Mutating a minibinder against a bacterial multidrug transporter

Target, a bacterial multidrug transporter: MRFLVHITCGPEQPTRAALAFFVARAAVEEGHETSVFLAGDAVQLLRDAVLDAAVGLGTGSLREHYDKLVAGGAKFYLSGGSSKARGVSDADLAGKSFEFGNPTLLVRLAAENDKVLCY

Starting binder: GLRRVRRIADRYLEEMVREIRRAKYDDPDYEYYAKSSYKANKAYILKLVKSGDLERARRFLRNNEKFAERSKREGEPAFVRVAVVKAIREILS

Predicted structure:
């Protein structure tokens, strides 16, 4: 199936952010085509400092989940507006495979995917 | 060296912009976001070349190839991923 995981929580909620990545990772490991759309504070999750520091209580390492997602072919999208608003820079995004998106793309992805999970 | 890598990466940035304009993509901010996305990848490519980490460079290439192929299959724009793939392939050749 095709899964869309829409995430709006950031580094201020490490248990929830790690849980969201972990659920997306579970979808990949079950053989589903998975997309992850980061909006709002969640655009900060791809900063290396955040990836490396965020460990959720009972939901594991954000970095570990991220690495498995990338290896499993998950597609990452970042809200362009949210990223600009938070100063997410070229340095923050170095080495990340993603596309910028907007609300129109999010709605299209939701309509084209089989399941949508929101965090 | 790094000067060669920058020239190659900048050439594929310019090619990507021409392809986006030629396609007349109907999102007025798409070119801005595509440039921003490509710049992030250029920074990473430069880092990998500076460190000599061929394993990470090959893995980054494979991940971008997967993304581009999936985007084409899904009917989503793939201009950025195609440009990144072309750049890494030439840099590593």
């Amino acid at each position: 199936m095709r899964f869309l995981v829409h995430i709006t929580c950031g580094p201020e909620q490490p248990t929830r952010a790690a849980l969201a990545f972990f659920v997306a990772r579970a979808a990949v490991e079950e053989g589903h085509e998975t997309s992850v759309f980061l909006a709002g504070d969640a655009v900060q999750l791809l900063r290396d400092a955040v990836l490396d520091a965020a460990v959720g209580l009972g939901t594991g390492s954000l970095r570990e989940h991220y690495d498995k997602l990338v290896a499993g072919g998950a597609k990452f999208y970042l809200s362009g507006g949210s990223s600009k608003a938070r100063g997410v820079s070229d340095a923050d995004l170095a080495g990340k495979s993603f596309e910028f998106g907007n609300p129109t793309l999010l709605v299209r992805l939701a309509a084209e995917n089989d399941k949508v999970l929101c965090y | 060296g790094l000067r060669r890598v920058r020239r190659i990466a900048d050439r594929y940035l310019e090619e990507m912009v021409r392809e986006i304009r030629r396609a007349k993509y109907d999102d007025p901010d798409y070119e801005y976001y595509a440039k921003s996305s490509y710049k992030a990848n250029k920074a990473y490519i430069l880092k990998l070349v500076k460190s000599g980490d061929l394993e990470r460079a090959r893995r980054f290439l494979r991940n971008n190839e997967k993304f581009a192929e999936r985007s084409k299959r899904e009917g989503e724009p793939a201009f950025v991923r195609v440009a990144v793939v072309k750049a890494i392939r030439e840099i590593l050749s």

Every structure and every change in binding described here is a computed prediction, not a measurement.

Step 1. The binder takes two mutations, serine 36 to isoleucine in helix 2 and glutamate 74 to aspartate in helix 3. Ser36 rests on target Phe100, while Glu74 pairs with target Lys75 near the like-charged Glu33. The pair is predicted to boost binding and gives the new working design. Ile36 meets target Asp90, and Asp74 forms a salt bridge with target Arg2, though close to Glu112. Either the added nonpolar surface or the new charge pairing could be responsible.

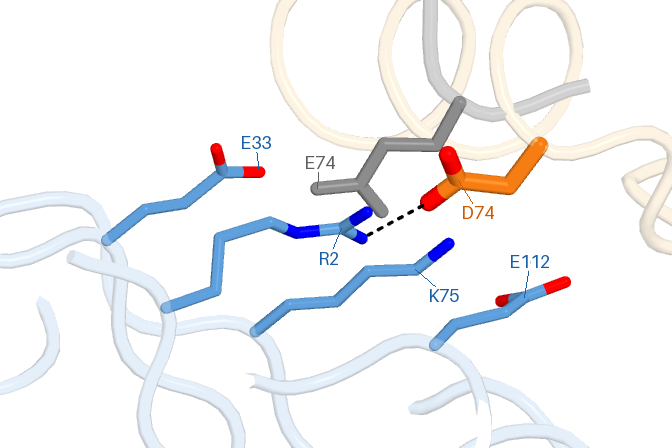
Glutamate 74 (gray) to aspartate (orange), with target Arg2, Glu33, Lys75 and Glu112 in blue. These views use one predicted model apiece and draw its polar contacts as dashes; the text counts only contacts that most of the models share.

Step 2. Aspartate 29 to tryptophan replaces a helix 2 residue that only grazes target Lys84. This is predicted to diminish binding and is dropped. The indole does lie against Lys84, so the contacts leave the loss unexplained.

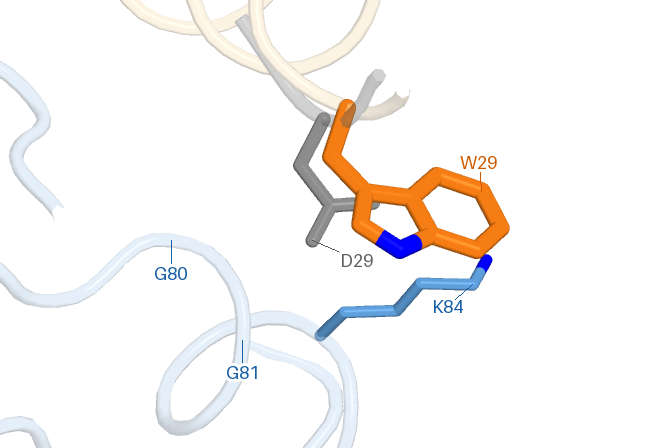
Aspartate 29 to tryptophan, with target Gly80, Gly81 and Lys84.

Step 3. Tyrosine 33 to threonine removes a helix 2 ring lying against target Lys84 and Phe100. Predicted binding diminishes, and the tyrosine stays. Thr33 touches target Gly80 and Phe100, but the binder shifts and its Asn64 loses a hydrogen bond to target Ser97. A short side chain probably cannot fill the ring's space.

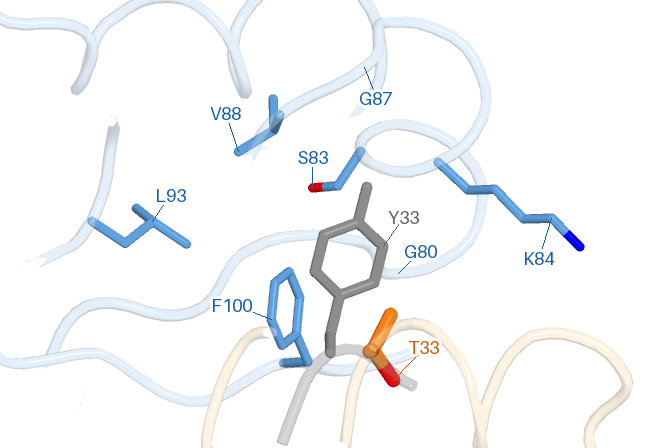
Tyrosine 33 to threonine, with target Gly80, Lys84 and Phe100.

Step 4. Helix 3 receives arginine 70 to methionine and arginine 73 to lysine. Both arginines form salt bridges with target Glu33, and Arg70 also hydrogen-bonds to target Ser35 and the backbone of Thr34 and Gly73. Binding is predicted to diminish sharply, so both arginines remain. The variant cannot be placed reliably on the target. Methionine lacks the charge and donors that this network seems to need, although the lysine may share the blame.

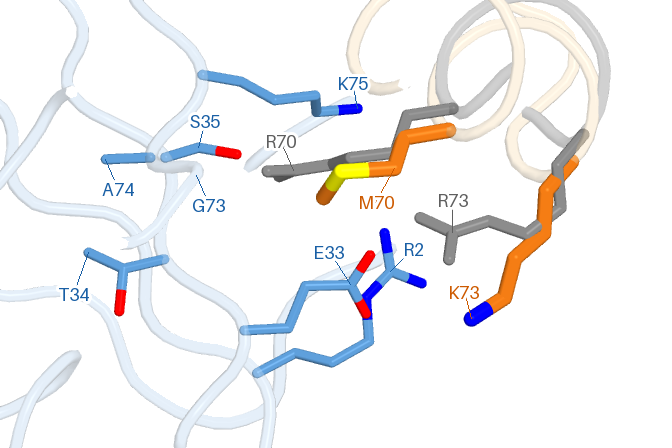
Arginine 70 to methionine and arginine 73 to lysine, with target Glu33, Thr34, Ser35 and Gly73.

Step 5. Aspartate 74 to serine removes the carboxylate paired with target Arg2 and near target Glu112. The mutation is predicted to diminish binding greatly and is discarded. No dependable complex emerges. The salt bridge is plausibly worth more than relief from the neighboring negative charge.

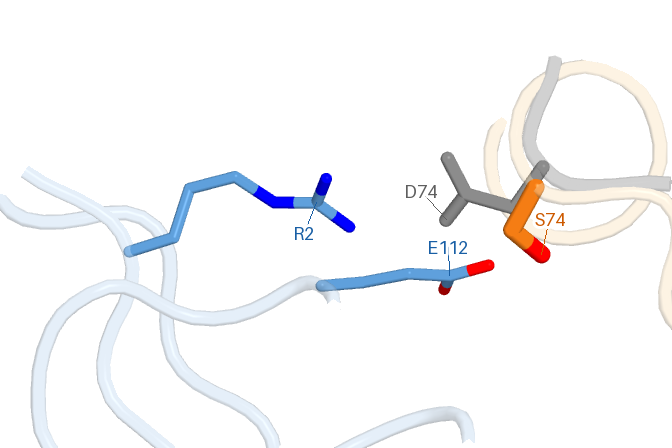
Aspartate 74 to serine, overlaid on the working design's pose, with target Arg2 and Glu112.

Step 6. Phenylalanine 67 to arginine alters a helix 3 residue resting on target Ala74, Lys75 and Ser97. Predicted binding diminishes steeply, and the working design stands. The variant's position is uncertain, but trading a nonpolar ring for a positive charge beside a lysine is likely to be costly.

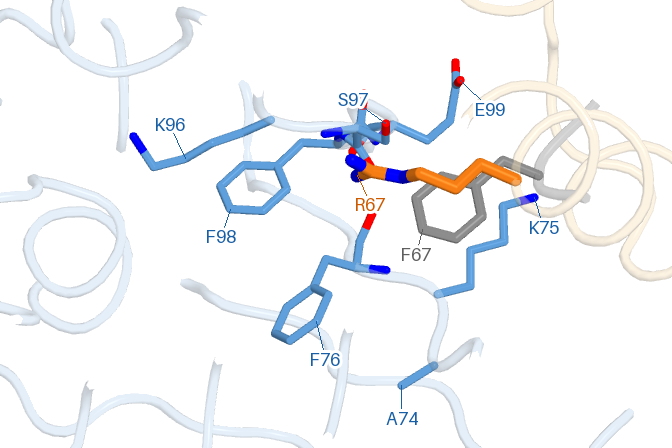
Phenylalanine 67 to arginine, overlaid on the working design's pose, with target Ala74, Lys75 and Ser97.

Step 7. Arginine 73 to asparagine changes one of the two partners of target Glu33, a residue that also lies near target Arg2. This is predicted to diminish binding and is not kept. Asn73 makes no lasting contact, suggesting that arginine's reach and charge are useful despite the like charge nearby.

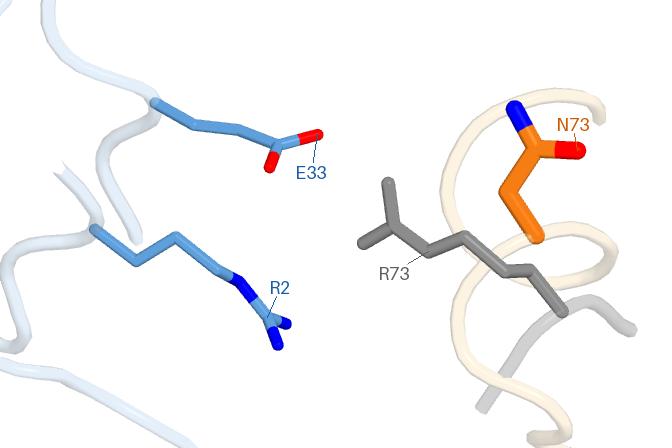
Arginine 73 to asparagine, with target Arg2 and Glu33.

Step 8. Tyrosine 44 to leucine, in helix 2, accompanies arginine 73 to aspartate. Tyr44 lies on target Gly95, and Arg73 pairs with target Glu33. Together they are predicted to diminish binding greatly, and neither is adopted. No trustworthy arrangement is found. Asp73 may repel Glu33, but its effect cannot be separated from the loss of the ring.

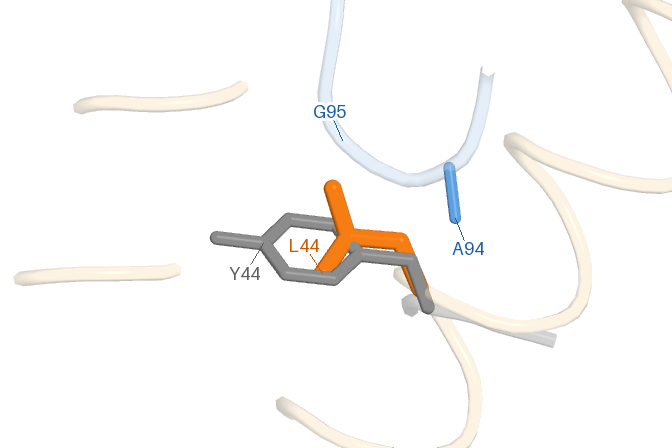
Tyrosine 44 to leucine, overlaid on the working design's pose, with target Ala94 and Gly95.

Step 9. Tyrosine 44 to alanine and arginine 73 to glutamate alter the same contacts with target Gly95 and Glu33. Again predicted binding diminishes sharply, leaving the working design unchanged. The binder's placement is unresolved. A longer acid would presumably still repel Glu33, and alanine offers little to cover the glycine backbone.

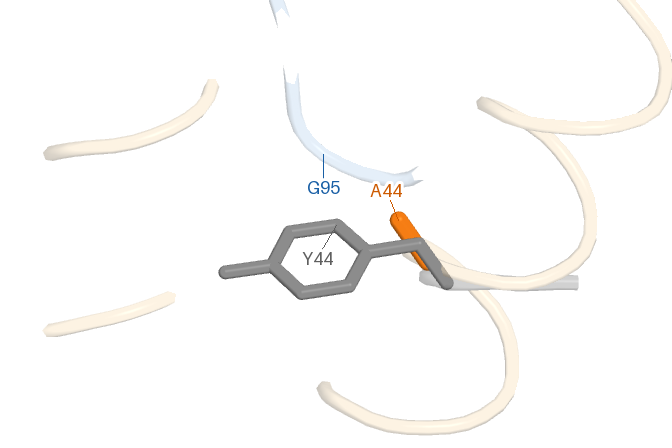
Tyrosine 44 to alanine, overlaid on the working design's pose, with target Gly95.

Step 10. Alanine 43 to isoleucine in helix 2 comes with arginine 81 to lysine in helix 4. Ala43 has no consistent partner, and Arg81 leans on target Ser97. The combination is predicted to boost binding greatly and becomes the working design. Ile43 reaches target Asp90 and Ala94, while Lys81 forms a salt bridge with target Glu99 and a hydrogen bond to the Phe98 backbone, as Arg81 does in the starting binder. Both the new packing and the recovered polar contacts may contribute.

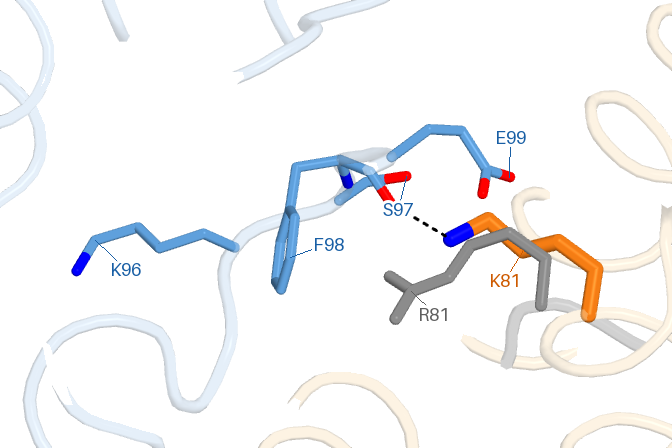
Arginine 81 to lysine, with target Ser97, Phe98 and Glu99.

Step 11. Phenylalanine 67 to isoleucine replaces the ring now spanning target Gly73, Ala74 and Lys75. Binding is predicted to diminish markedly, so phenylalanine stays. Ile67 touches only Lys75. Taken with step 6, this suggests that the site needs a broad, flat side chain and that hydrophobicity alone is not enough.

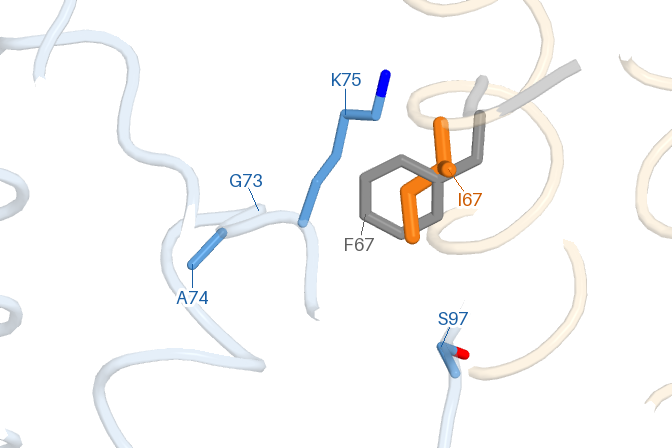
Phenylalanine 67 to isoleucine, with target Gly73, Ala74 and Lys75.

Step 12. Helix 2 takes tyrosine 33 to leucine and alanine 40 to asparagine. Tyr33 contacts target Gly80 and Phe100 and hydrogen-bonds to the Gly80 backbone, while Ala40 nestles among target Asp90, Leu93 and Phe98. The pair is predicted to diminish binding greatly and is set aside. The binder shifts, with Leu33 keeping only Phe100 and Asn40 only Phe98. Losing the ring, crowding a polar amide into a tight site, or both may unseat the helix.

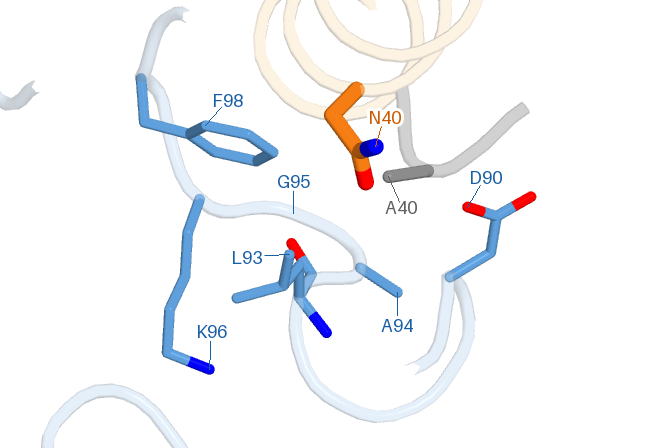
Alanine 40 to asparagine, with target Asp90, Leu93 and Phe98.

Step 13. Alanine 40 to phenylalanine puts a ring where a methyl group meets target Asp90, Leu93 and Phe98. Predicted binding diminishes severely, and alanine is retained. There is no reliable model of the complex, but the likeliest explanation is a lack of room.

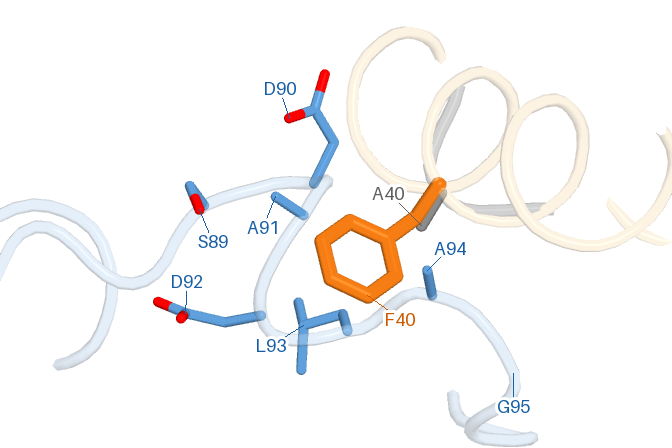
Alanine 40 to phenylalanine, overlaid on the working design's pose, with target Asp90, Leu93 and Ala94.

Step 14. Lysine 81 to histidine exchanges the amine that engages target Glu99 and the Phe98 backbone. This is predicted to diminish binding greatly, so lysine remains. His81 touches Glu99 and hydrogen-bonds to it, but the salt bridge and backbone bond disappear. Histidine is probably too short and too weakly basic to supply them.

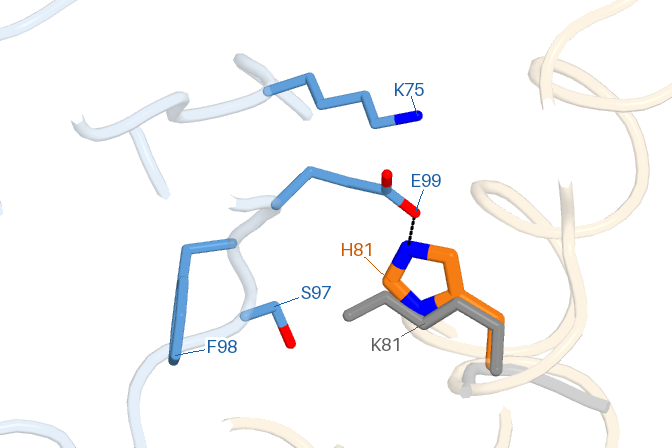
Lysine 81 to histidine, with target Phe98 and Glu99.

Step 15. Lysine 39 to arginine changes a helix 2 residue lying against target Asp90. The mutation is predicted to boost binding and joins the working design. Arg39 touches the same aspartate. Elsewhere, binder Lys81 adds packing against target Glu99, and two hydrogen bonds from the binder backbone to target Arg108 vanish. The broader guanidinium may suit the acidic neighbor, but the contacts give no clear explanation.

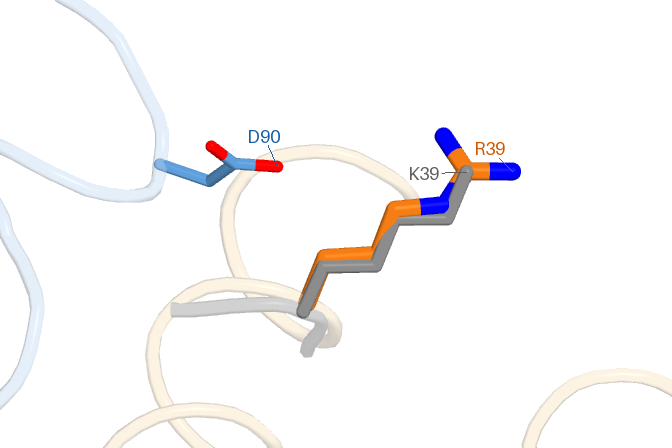
Lysine 39 to arginine, with target Asp90.

Step 16. Alanine 40 to serine is paired with asparagine 64 to glutamine in helix 3. Ala40 sits against target Asp90, Leu93 and Phe98, whereas Asn64 now has no regular partner. Binding is predicted to diminish, and both are dropped. Ser40 hydrogen-bonds to the target backbone at Leu93, Gly95 and Lys96, and Gln64 merely brushes target Lys75 and Ser97. The binder shifts, losing packing at its Ser37 and Arg39, which the new hydrogen bonds apparently do not repay.

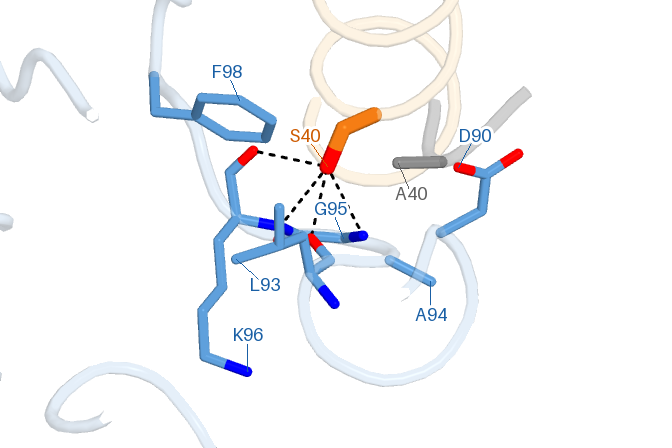
Alanine 40 to serine, with target Leu93, Gly95, Lys96 and Phe98.

Step 17. Tyrosine 33 to phenylalanine removes a hydroxyl bonded to the backbone of target Gly80 and Gly81, leaving the ring that meets Gly80 and Phe100. A boost in binding is predicted, and the mutation is carried forward. Phe33 keeps both packing contacts and adds target Lys84. The ring seems to matter most, and the hydroxyl's bonds may not cover the cost of taking it out of water.

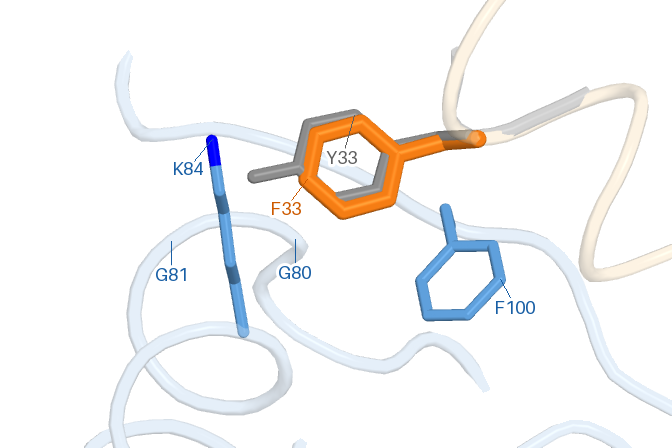
Tyrosine 33 to phenylalanine, with target Gly80, Gly81, Lys84 and Phe100.

Step 18. Isoleucine 36 to glutamine comes with glutamate 76 to isoleucine, in a binder loop. Ile36 touches target Asp90 and Phe100. Glu76 pairs with target Lys75, hydrogen-bonds to Tyr77 and lies against Tyr77 and Leu105. The two are predicted to diminish binding and are not kept. Gln36 retains Phe100 and bonds to the target's Val88 backbone, while Ile76 keeps only Leu105. The lost polar contacts at 76, the reduced packing at 36, or both may be the cause.

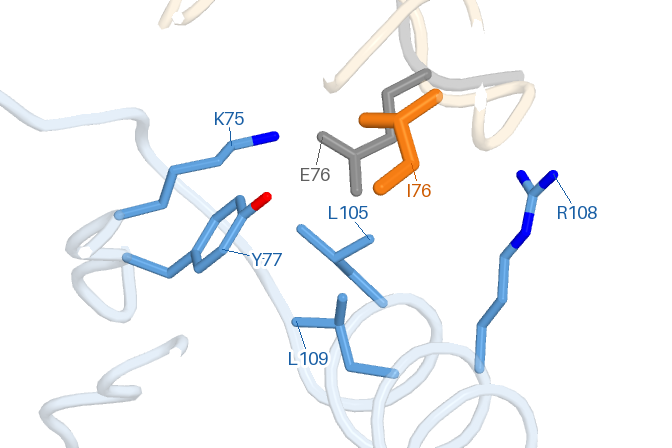
Glutamate 76 to isoleucine, with target Lys75, Tyr77 and Leu105.

Step 19. Isoleucine 43 to glutamate replaces a side chain covering target Asp90, Ala91 and Ala94. Predicted binding diminishes sharply, and isoleucine stays. Glu43 holds no stable contact, probably because a carboxylate is a poor match for two alanines and another acid.

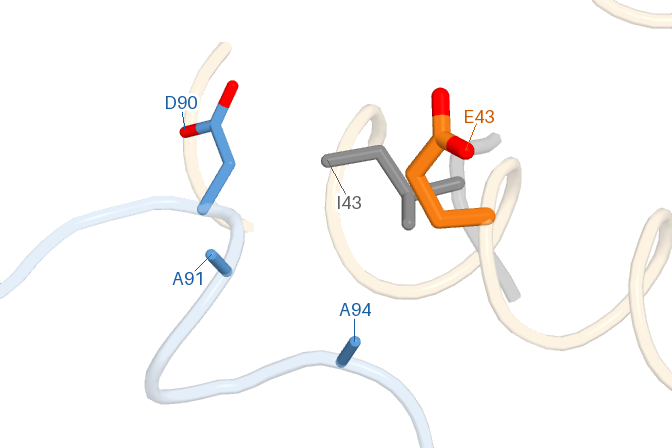
Isoleucine 43 to glutamate, with target Asp90, Ala91 and Ala94.

The best design overall is the working design from step 17. Together, its Phe33, Ile36, Arg39, Ile43, Asp74 and Lys81 are predicted to boost binding greatly over the start, and its interface is modelled with confidence.

Final binder: GLRRVRRIADRYLEEMVREIRRAKYDDPDYEYFAKISYRANKIYILKLVKSGDLERARRFLRNNEKFAERSKRDGEPAFVKVAVVKAIREILS

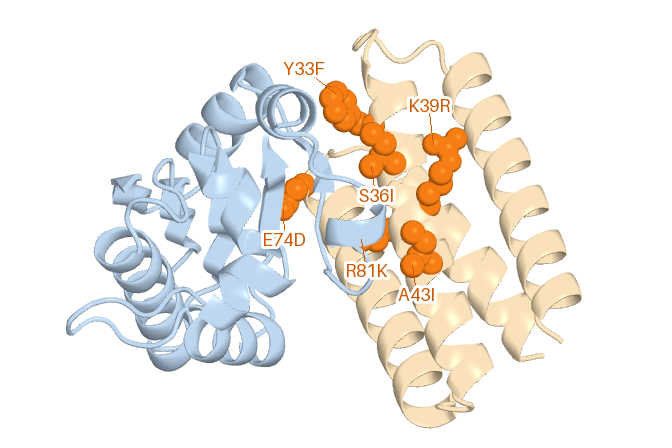
The final complex, with the target pale blue, the binder pale orange and the mutated side chains as orange spheres.

Against this target, the predictions favor a largely nonpolar face on binder helix 2, spanning target Asp90 to Phe100. It has an aromatic ring at 33, preferably phenylalanine, a small alanine at 40 and isoleucine at 43, with arginine at 39 beside target Asp90. Isoleucine at 36 and tyrosine at 44 belong to this face too, though neither is tested alone. Helix 3 adds the flat ring of Phe67.

The predictions also favor matched charges: binder arginines at 70 and 73 for target Glu33, aspartate at 74 for target Arg2, glutamate at 76 for target Lys75, and lysine at 81 for target Glu99 and the Phe98 backbone. The evidence for 70 and 76 comes only from paired mutations. The predictions argue against breaking these salt bridges, removing the rings at 33 or 67, adding bulk at 40 or placing an acid at 43.